Mutating an antibody Fv against a NifU C-terminal domain

This largely helical site posed a problem of mixed chemistry: a binder had to cover methionine, leucine, valine and tyrosine side chains while accommodating the acids and amides around them. The target was the NIF system FeS cluster assembly NifU C-terminal domain-containing protein from the Terrabacteria group. Nothing was measured experimentally; all structures and binding effects were computed.

Target sequence: MINDKENTNLDNSLNNDTNPKEMTTLEKILNVINMLRPYINADGGDIEFIKYEDKYVYVKFHGACASCGSIDYTIKDVLFNAIKDDVPEIEGIINVAI

Starting Fv, numbered sequentially along each chain: VH: QVQLQESGPGLVKPSETLSLTCTVSGGSITGSKDELGWIRQPPGKGLEWIGSILGSSLALYNPSLKSRVTISVDTSKNQFSLKMNSMTAADTAVYYCARHKMSGVPRGKEFELSPEGYWGQGTLVTVSS VL: QSALTQPPSVSGAPGQRVAISCTGSSADIGNIDNVHWYQQLPRTAPKLLIYGSNGRPSGVPDRFSGSQSGTSASLVITGLQPEDEADYFCQSGPNSDNGGVFGTGTKVTVL

Folding the sequences together gives this model.
């Protein structure tokens, strides 16, 4: 996925209709993060997507959410469940602390 | 078929607290991407977003109202509620509850699921002495 | 906070095309397709008409279409019908410091 910088959507190369509805796995993950970001910003934090690898979503929490040794478990839990609804194969969210 | 219904007082005295409840039938409100919201519309005017709660736990409020608004969820009754303190005449409006997925769409894509935006029929709340 | 800007009214005869603009800051209407449109018939609750700037829910006629370019979005009604006489509101989705901003509303009159 990262290696295909010039073509971020392989579905276009295989598209046989005018309006394909499918999002890629990465697009689904980013859509959920974008949906949650305003709620995270309201708490004085932010979230950065790092990578999706081996069924784990790697993110970095910034600001109030990034305090040492802790993550707001409510935010992490909502994020995981929302992504899992769209990407059932994920196994967890990993916070990349530094 | 999902239906939403607001309930609560139609008349509130100045300085008192408004309390409204939205009862949802024909569908769950506990989905991780369910955004449950309150919107109001002063008579003859436009819509104003009051606040929303995502995944039954993450709340976001209109900054101009945040100091006096609380949204809560009662999953056992399939209900969510609005409390708004310190009501004034400027708060006279039709109050709507709503349930839908409110998120951005990646450029050039459509939602994979059919979007569902359900609103209650609205309840008029008048603030008068 | 600040509302998205819409024209107060537009009008057209049956069968004609009308367009409604919705303009905001880059914080409100930005780099993703995040503008929703609602139709509000007289004395009724708003109904979702367009989502994600150009998506059309099941049951919405194809004469309604939406688009977004830069910090502006547009709702177009072709083949205008008498039942399209309503108020129309745009809304940006959550992508800034708040959970969404509604437009000022546009009254569509069918002549």
């Amino acid at each position: 996925m990262i290696n295909d910088k010039e073509n971020t959507n392989l579905d276009n190369s295989l598209n046989n209709d005018t309006n394909p509805k499918e999002m890629t796995t990465l697009e689904k993950i980013l859509n959920v993060i974008n949906m949650l970001r305003p709620y995270i910003n309201a708490d004085g934090g932010d979230i950065e997507f790092i990578k999706y690898e081996d069924k784990y979503v790697y993110v970095k929490f910034h600001g109030a959410c990034a305090s040492c040794g802790s993550i707001d478990y409510t935010i992490k839990d909502v994020l995981f469940n929302a992504i899992k609804d769209d990407v059932p194969e994920i196994e967890g969210i990993i916070n990349v602390a530094i | 078929q999902v239906q939403l219904q607001e309930s609560g007082p139609g008349l509130v005295k100045p300085s008192e607290t408004l309390s409204l409840t939205c009862t949802v039938s024909g569908g769950s409100i506990t989905g991780s991407k369910d955004e449950l919201g309150w919107i109001r519309q002063p008579p003859g005017k436009g819509l104003e977003w009051i606040g929303s709660i995502l995944g039954s736990s993450l709340a976001l409020y209109n900054p101009s109202l945040k100091s006096r608004v609380t949204i809560s969820v009662d999953t056992s009754k399939n209900q969510f509620s609005l409390k708004m303190n310190s009501m004034t005449a400027a708060d006279t409006a039709v109050y709507y509850c709503a349930r839908h997925k409110m998120s951005g769409v990646p450029r050039g894509k459509e939602f994979e699921l059919s979007p569902e935006g359900y609103w209650g029929q609205g309840t008029l709340v008048t603030v008068s002495s | 906070q600040s509302a998205l800007t819409q024209p107060p009214s537009v009008s057209g005869a049956p069968g004609q095309r009308v367009a409604i603009s919705c303009t905001g800051s880059s914080a409100d209407i930005g780099n993703i397709d995040n503008v929703h449109w609602y139709q509000q018939l007289p004395r009724t609750a708003p109904k979702l008409l367009i989502y994600g700037s150009n998506g059309r829910p099941s049951g919405v006629p194809d004469r309604f279409s939406g688009s977004q370019s830069g910090t502006s979005a547009s709702l177009v009604i072709t083949g205008l019908q008498p039942e399209d006489e309503a108020d129309y509101f745009c809304q940006s989705g959550p992508n800034s410091d708040n959970g969404g901003v509604f437009g000022t509303g546009t009254k569509v009159t069918v002549l």

In the starting baseline, heavy-chain L54, L58 and L60 gathered around target Y39, which hydrogen-bonded to heavy-chain E35. Heavy-chain K33 formed a salt bridge with target D86.

The first variant, heavy-chain E35M/I53F/L54W/P106L, was predicted to bind far worse. No reliable complex emerged, so its new contacts were unknown. It removed the carboxylate that bonded to target Y39 and enlarged the leucine lying against target M35, L36 and Y39. Either could have hurt, but no mutation was isolated.

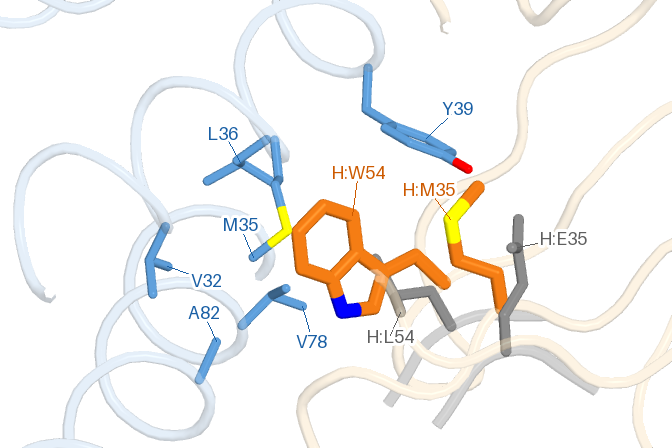
Heavy-chain L54W and E35M near target M35, L36 and Y39, with old side chains gray, new ones orange and target residues blue. In every panel, a dashed line is a polar contact in that particular model; the text goes by what most predictions agree on, which may be fewer bonds.

Heavy-chain L60K was predicted to strengthen binding and joined the baseline. Lysine kept the leucine's contacts with target P38 and Y39 and also reached A42, while the pose shifted and heavy-chain S32 lost its hydrogen bond to the target N81 backbone. The long hydrocarbon stem probably stood in for leucine while extending its reach.

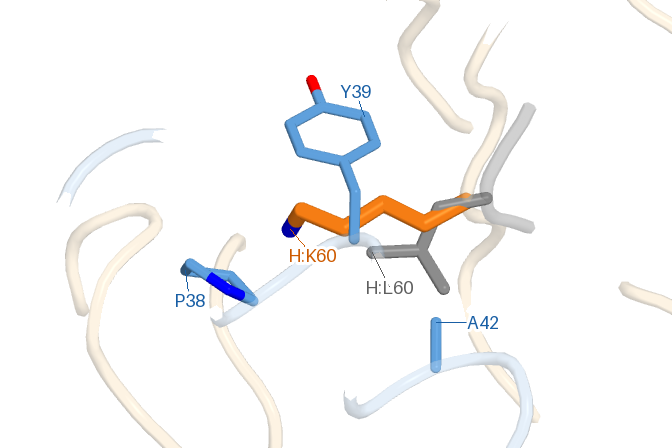
Heavy-chain L60K beside target P38, Y39 and A42, with the old binder overlaid on the new pose.

With heavy-chain K109R, predicted binding was about the same, and the baseline stood. Lysine had only grazed target E27, and arginine found no lasting partner in the shifted pose.

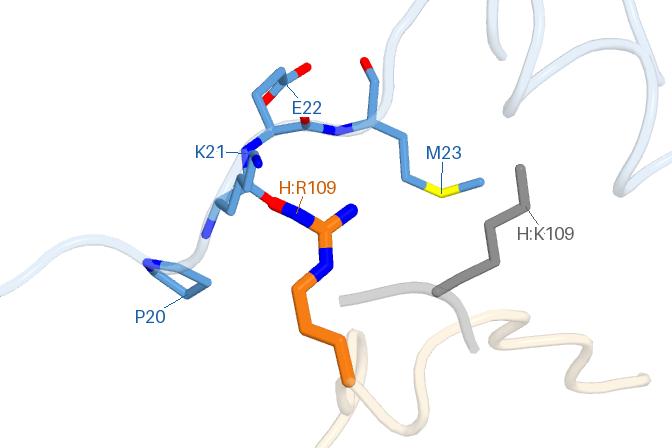
Heavy-chain K109R near target P20, K21, E22 and M23, with the old binder overlaid on the new pose.

Heavy-chain I53F/G55L/L58R with light-chain N54T was expected to be a much weaker binder and was dropped. Of the original residues, only heavy-chain L58 had made substantial contact, against target L36, Y39 and V78. Putting a charge there was a plausible cause, but the variant could not be placed reliably, and the other mutations may have contributed.

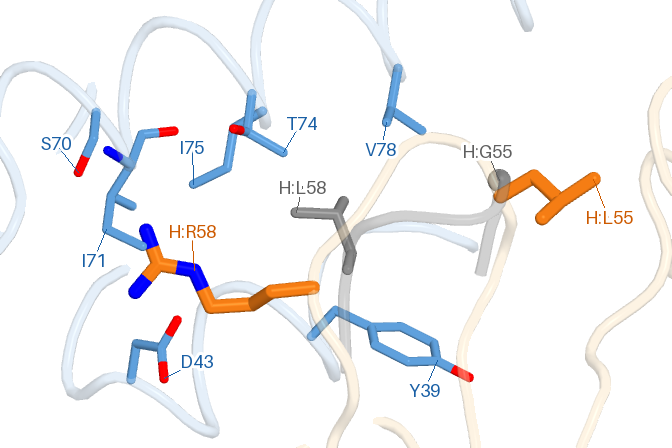
Heavy-chain L58R and G55L near target Y39, I75 and V78, with the variant overlaid on the earlier pose.

The heavy-chain G104Y variant was predicted to bind more tightly and became the baseline. Glycine had offered just a backbone hydrogen bond to target N31. Tyrosine lay against target M23, N31 and D86 and hydrogen-bonded to D86, apparently filling unused space. As the pose adjusted, heavy-chain K33 gained a hydrogen bond to the target A82 backbone.

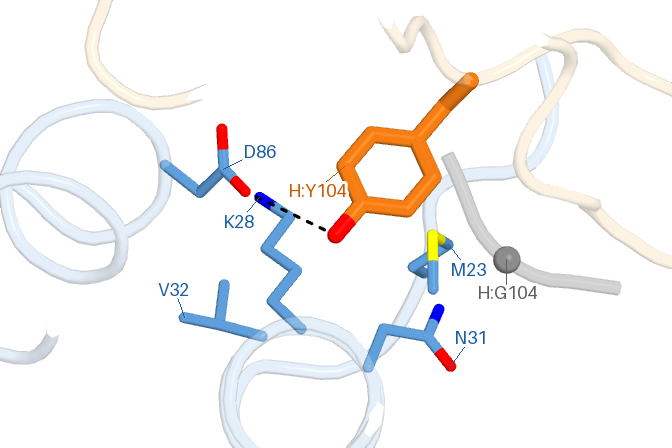
Heavy-chain G104Y among target M23, N31 and D86, with the old binder overlaid on the new pose.

Heavy-chain M102Y left predicted binding essentially unchanged and was not adopted. Methionine had made no persistent contact, whereas tyrosine met target M35, and the heavy-chain L113 backbone gained a hydrogen bond to target N31. The contacts did not explain why these additions brought no benefit.

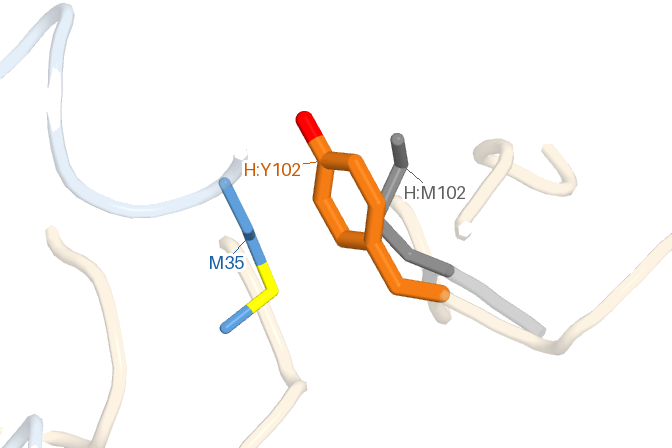
Heavy-chain M102Y beside target M35.

Tried on this newer baseline, heavy-chain K109R was predicted to bind about equally well and was set aside. The pose moved, but neither side chain engaged the target consistently.

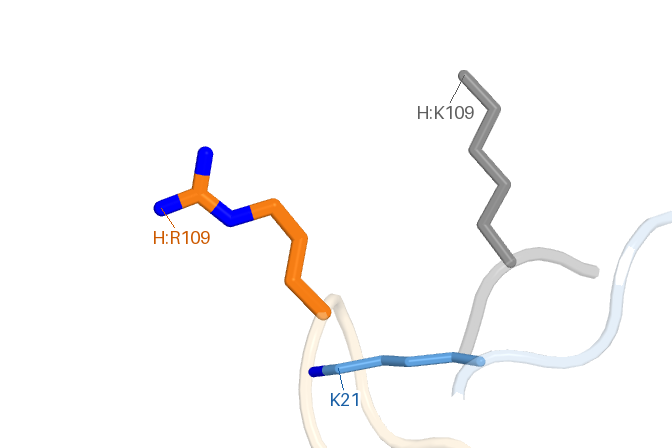
Heavy-chain K109R near target K21, with the old binder overlaid on the new pose.

Combining heavy-chain K33I/I53R/F111W with light-chain S96G was predicted to weaken binding greatly. Heavy-chain I33 touched target V32 but gave up the lysine's packing on M35, hydrogen bond to A82 and salt bridge with D86. Heavy-chain W111 met target E27 instead of K21 and M23. In the altered pose, heavy-chain L58 left target T74 and I75, and heavy-chain K66 lost its salt bridge with target D43. Lost charge pairing probably mattered, though no single mutation could be blamed, and none was kept.

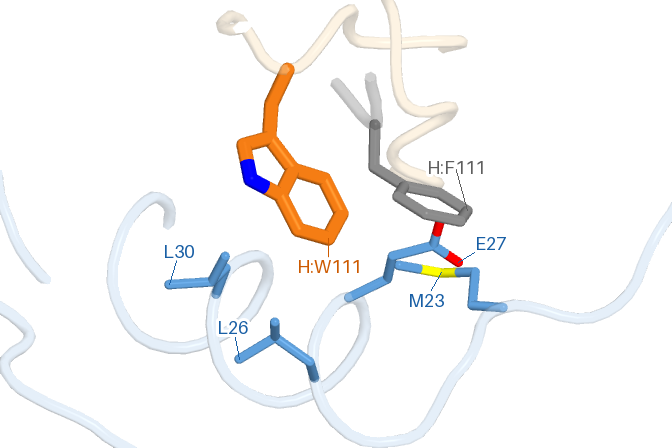
Heavy-chain F111W near target M23, L26, E27 and L30, with the old binder overlaid on the new pose.

Heavy-chain Y104L was expected to be a weaker binder, so tyrosine stayed. Leucine still reached target M23, N31 and D86 and added K28, but the hydrogen bond to D86 disappeared and the pose shifted. The cost could have come from losing either the ring or its hydroxyl.

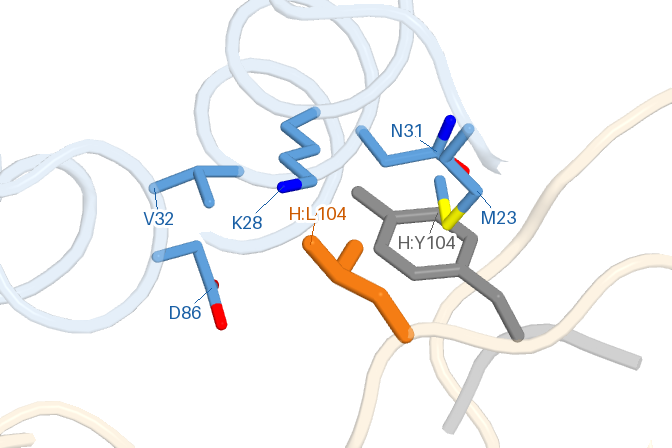
Heavy-chain Y104L among target M23, K28, N31 and D86.

For heavy-chain Y104F, predicted binding held about level, leaving the baseline in place. Phenylalanine retained target M23 and N31 while losing contact with D86. Together with the leucine result, this suggested that the aromatic ring mattered more than the hydrogen bond.

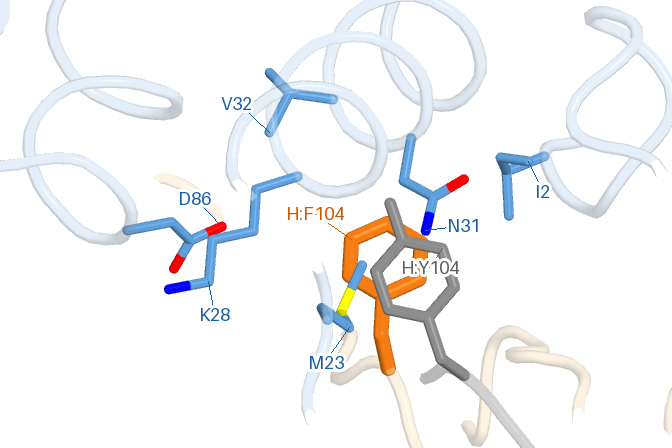
Heavy-chain Y104F among target M23, N31 and D86.

On its own, heavy-chain L58R was predicted to bind far more weakly and was rejected. Leucine had nestled among target L36, Y39, T74, I75 and V78, whereas arginine merely brushed T74. The pose changed, heavy-chain S52 lost its hydrogen bond to target Y39, and heavy-chain L54 came away from target M35 and L36. This mostly nonpolar patch seemed unable to accommodate a long, charged side chain.

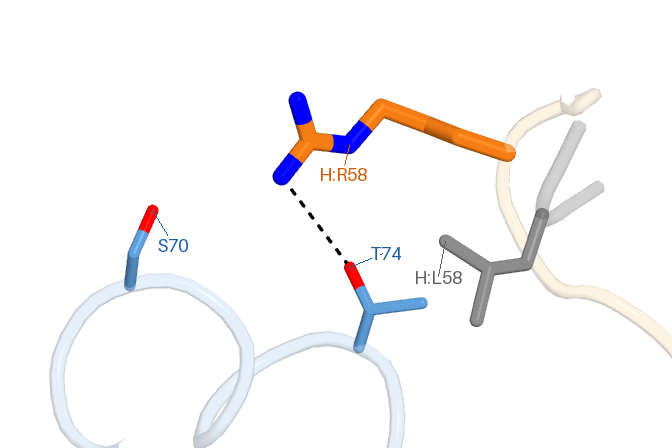
Heavy-chain L58R near target S70 and T74, with the old binder overlaid on the new pose.

Heavy-chain K60G was predicted to bind worse, and lysine was retained. Its packing against target Y39 and A42 dwindled to a faint touch on Y39, and in the shifted pose heavy-chain Y104 lost target N31. The position appeared to need a side chain long enough to cover this stretch of helix.

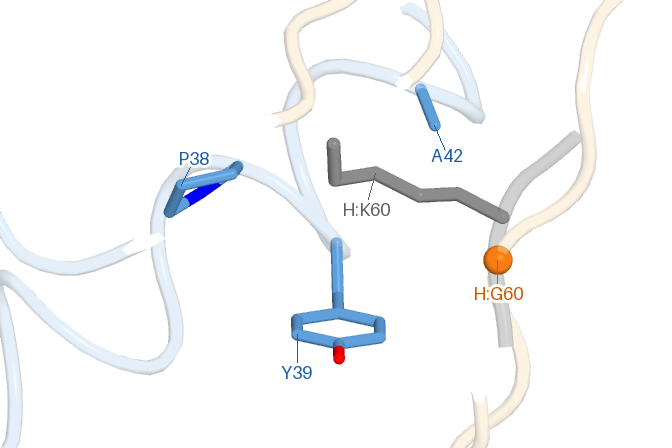
Heavy-chain K60G beside target P38, Y39 and A42.

The heavy-chain L58A variant was expected to be a far weaker binder and was discarded. Of the patch that leucine had covered, alanine only skimmed target T74. As the binder moved, heavy-chain S52 and K60 lost their interactions with target Y39, and a new salt bridge from heavy-chain K60 to target D43 did not compensate. Since alanine carries no charge, the patch apparently needed nonpolar bulk as well as neutrality.

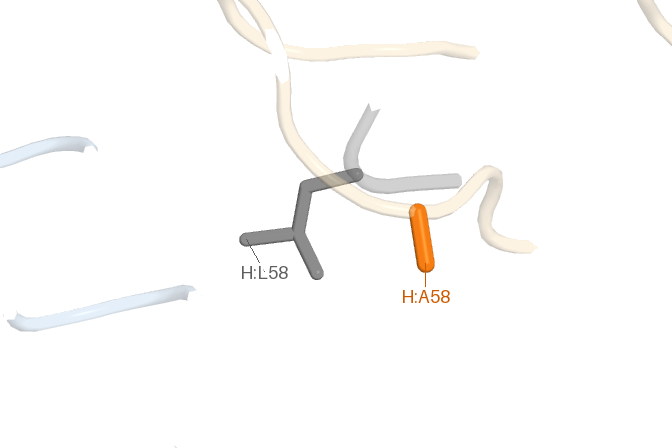
Heavy-chain L58A, with the old binder overlaid on the new pose and no target residue near enough to draw.

Heavy-chain M102Y/E110R/F111Y with light-chain N98D was predicted to bind better, and all were carried forward. Heavy-chain Y102 gained contact with target M35, and heavy-chain R110 lightly touched target P20 and E27, where glutamate had been unengaged. Heavy-chain Y111 lay against target P20 and M23 rather than K21 and M23, while light-chain position 98 remained without a stable partner. The heavy-chain L113 backbone again bonded to target N31. Because heavy-chain M102Y alone had been neutral, the gain probably depended on the other mutations or the combination. Replacing an acid near target E27 may have helped, but that was not tested separately.

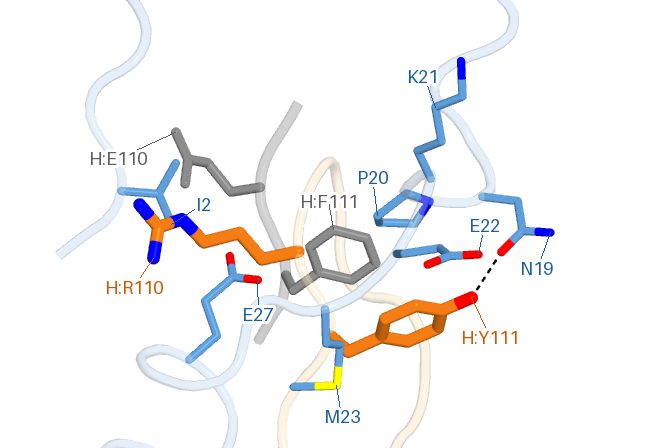
Heavy-chain F111Y and E110R near target P20, M23 and E27.

In this setting, heavy-chain K109R made no appreciable difference to predicted binding, so lysine remained. Lysine had rested against target D17; arginine scarcely reached it, and heavy-chain Y111 lost target P20. These contacts with a target loop seemed to contribute little.

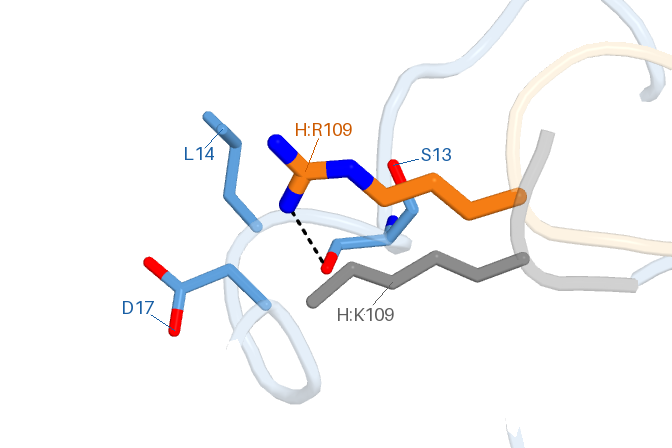
Heavy-chain K109R near target S13, L14 and D17, with the old binder overlaid on the new pose.

Heavy-chain L58H/Y104I with light-chain P94A/S96Y was predicted to bind much worse and was not kept. It yielded no dependable pose. The mutations replaced the leucine in the target's nonpolar patch, the ring against target M23 and N31, and the proline against target P38. Earlier variants made both heavy-chain mutations suspect, but their shares could not be separated.

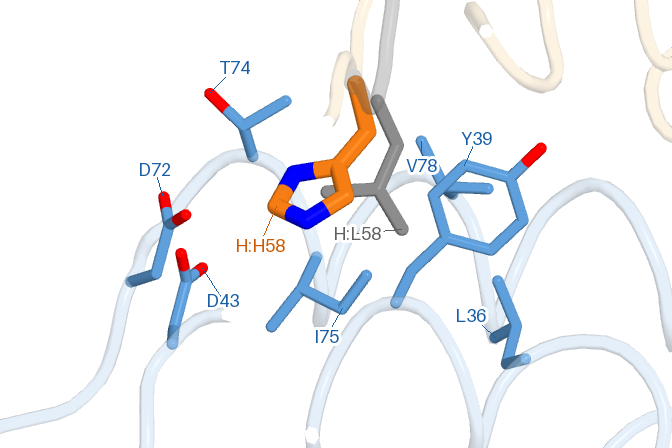
Heavy-chain L58H near target L36, Y39, T74, I75 and V78.

The best design overall carried heavy-chain L60K/M102Y/G104Y/E110R/F111Y and light-chain N98D, and was predicted to bind far more tightly than the starting Fv, with a confidently modelled interface.

Final Fv: VH: QVQLQESGPGLVKPSETLSLTCTVSGGSITGSKDELGWIRQPPGKGLEWIGSILGSSLAKYNPSLKSRVTISVDTSKNQFSLKMNSMTAADTAVYYCARHKYSYVPRGKRYELSPEGYWGQGTLVTVSS VL: QSALTQPPSVSGAPGQRVAISCTGSSADIGNIDNVHWYQQLPRTAPKLLIYGSNGRPSGVPDRFSGSQSGTSASLVITGLQPEDEADYFCQSGPNSDDGGVFGTGTKVTVL

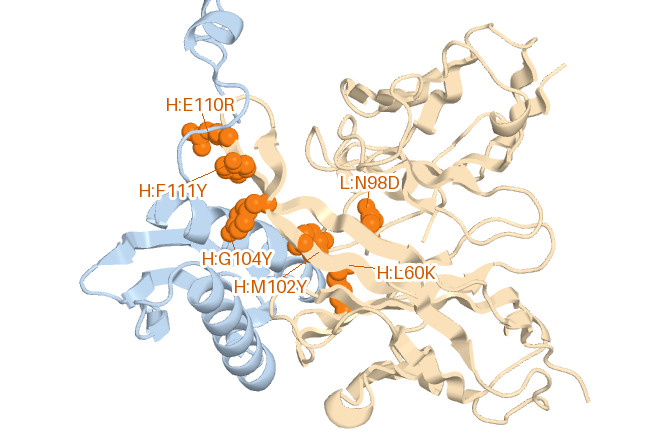
The whole final complex, with the target pale blue, the binder pale orange and side chains that differ from the start as orange spheres.

Against this target, the predictions favored a nonpolar core around target Y39, with heavy-chain L58 filling the patch by target L36, I75 and V78. They preferred lysine to leucine or glycine at heavy-chain 60, and an aromatic ring, tyrosine or phenylalanine, at heavy-chain 104 against target M23 and N31. The favored model also kept heavy-chain L54 in the core, hydrogen bonds from heavy-chain E35 and S52 to target Y39, and salt bridges from heavy-chain K33 and K66 to target D86 and D43, respectively, although none of these residues was mutated alone. Lysine and arginine served equally at heavy-chain 109. The predictions argued against shrinking or charging heavy-chain 58, removing the side chain at heavy-chain 60, and trading the ring at heavy-chain 104 for an aliphatic group.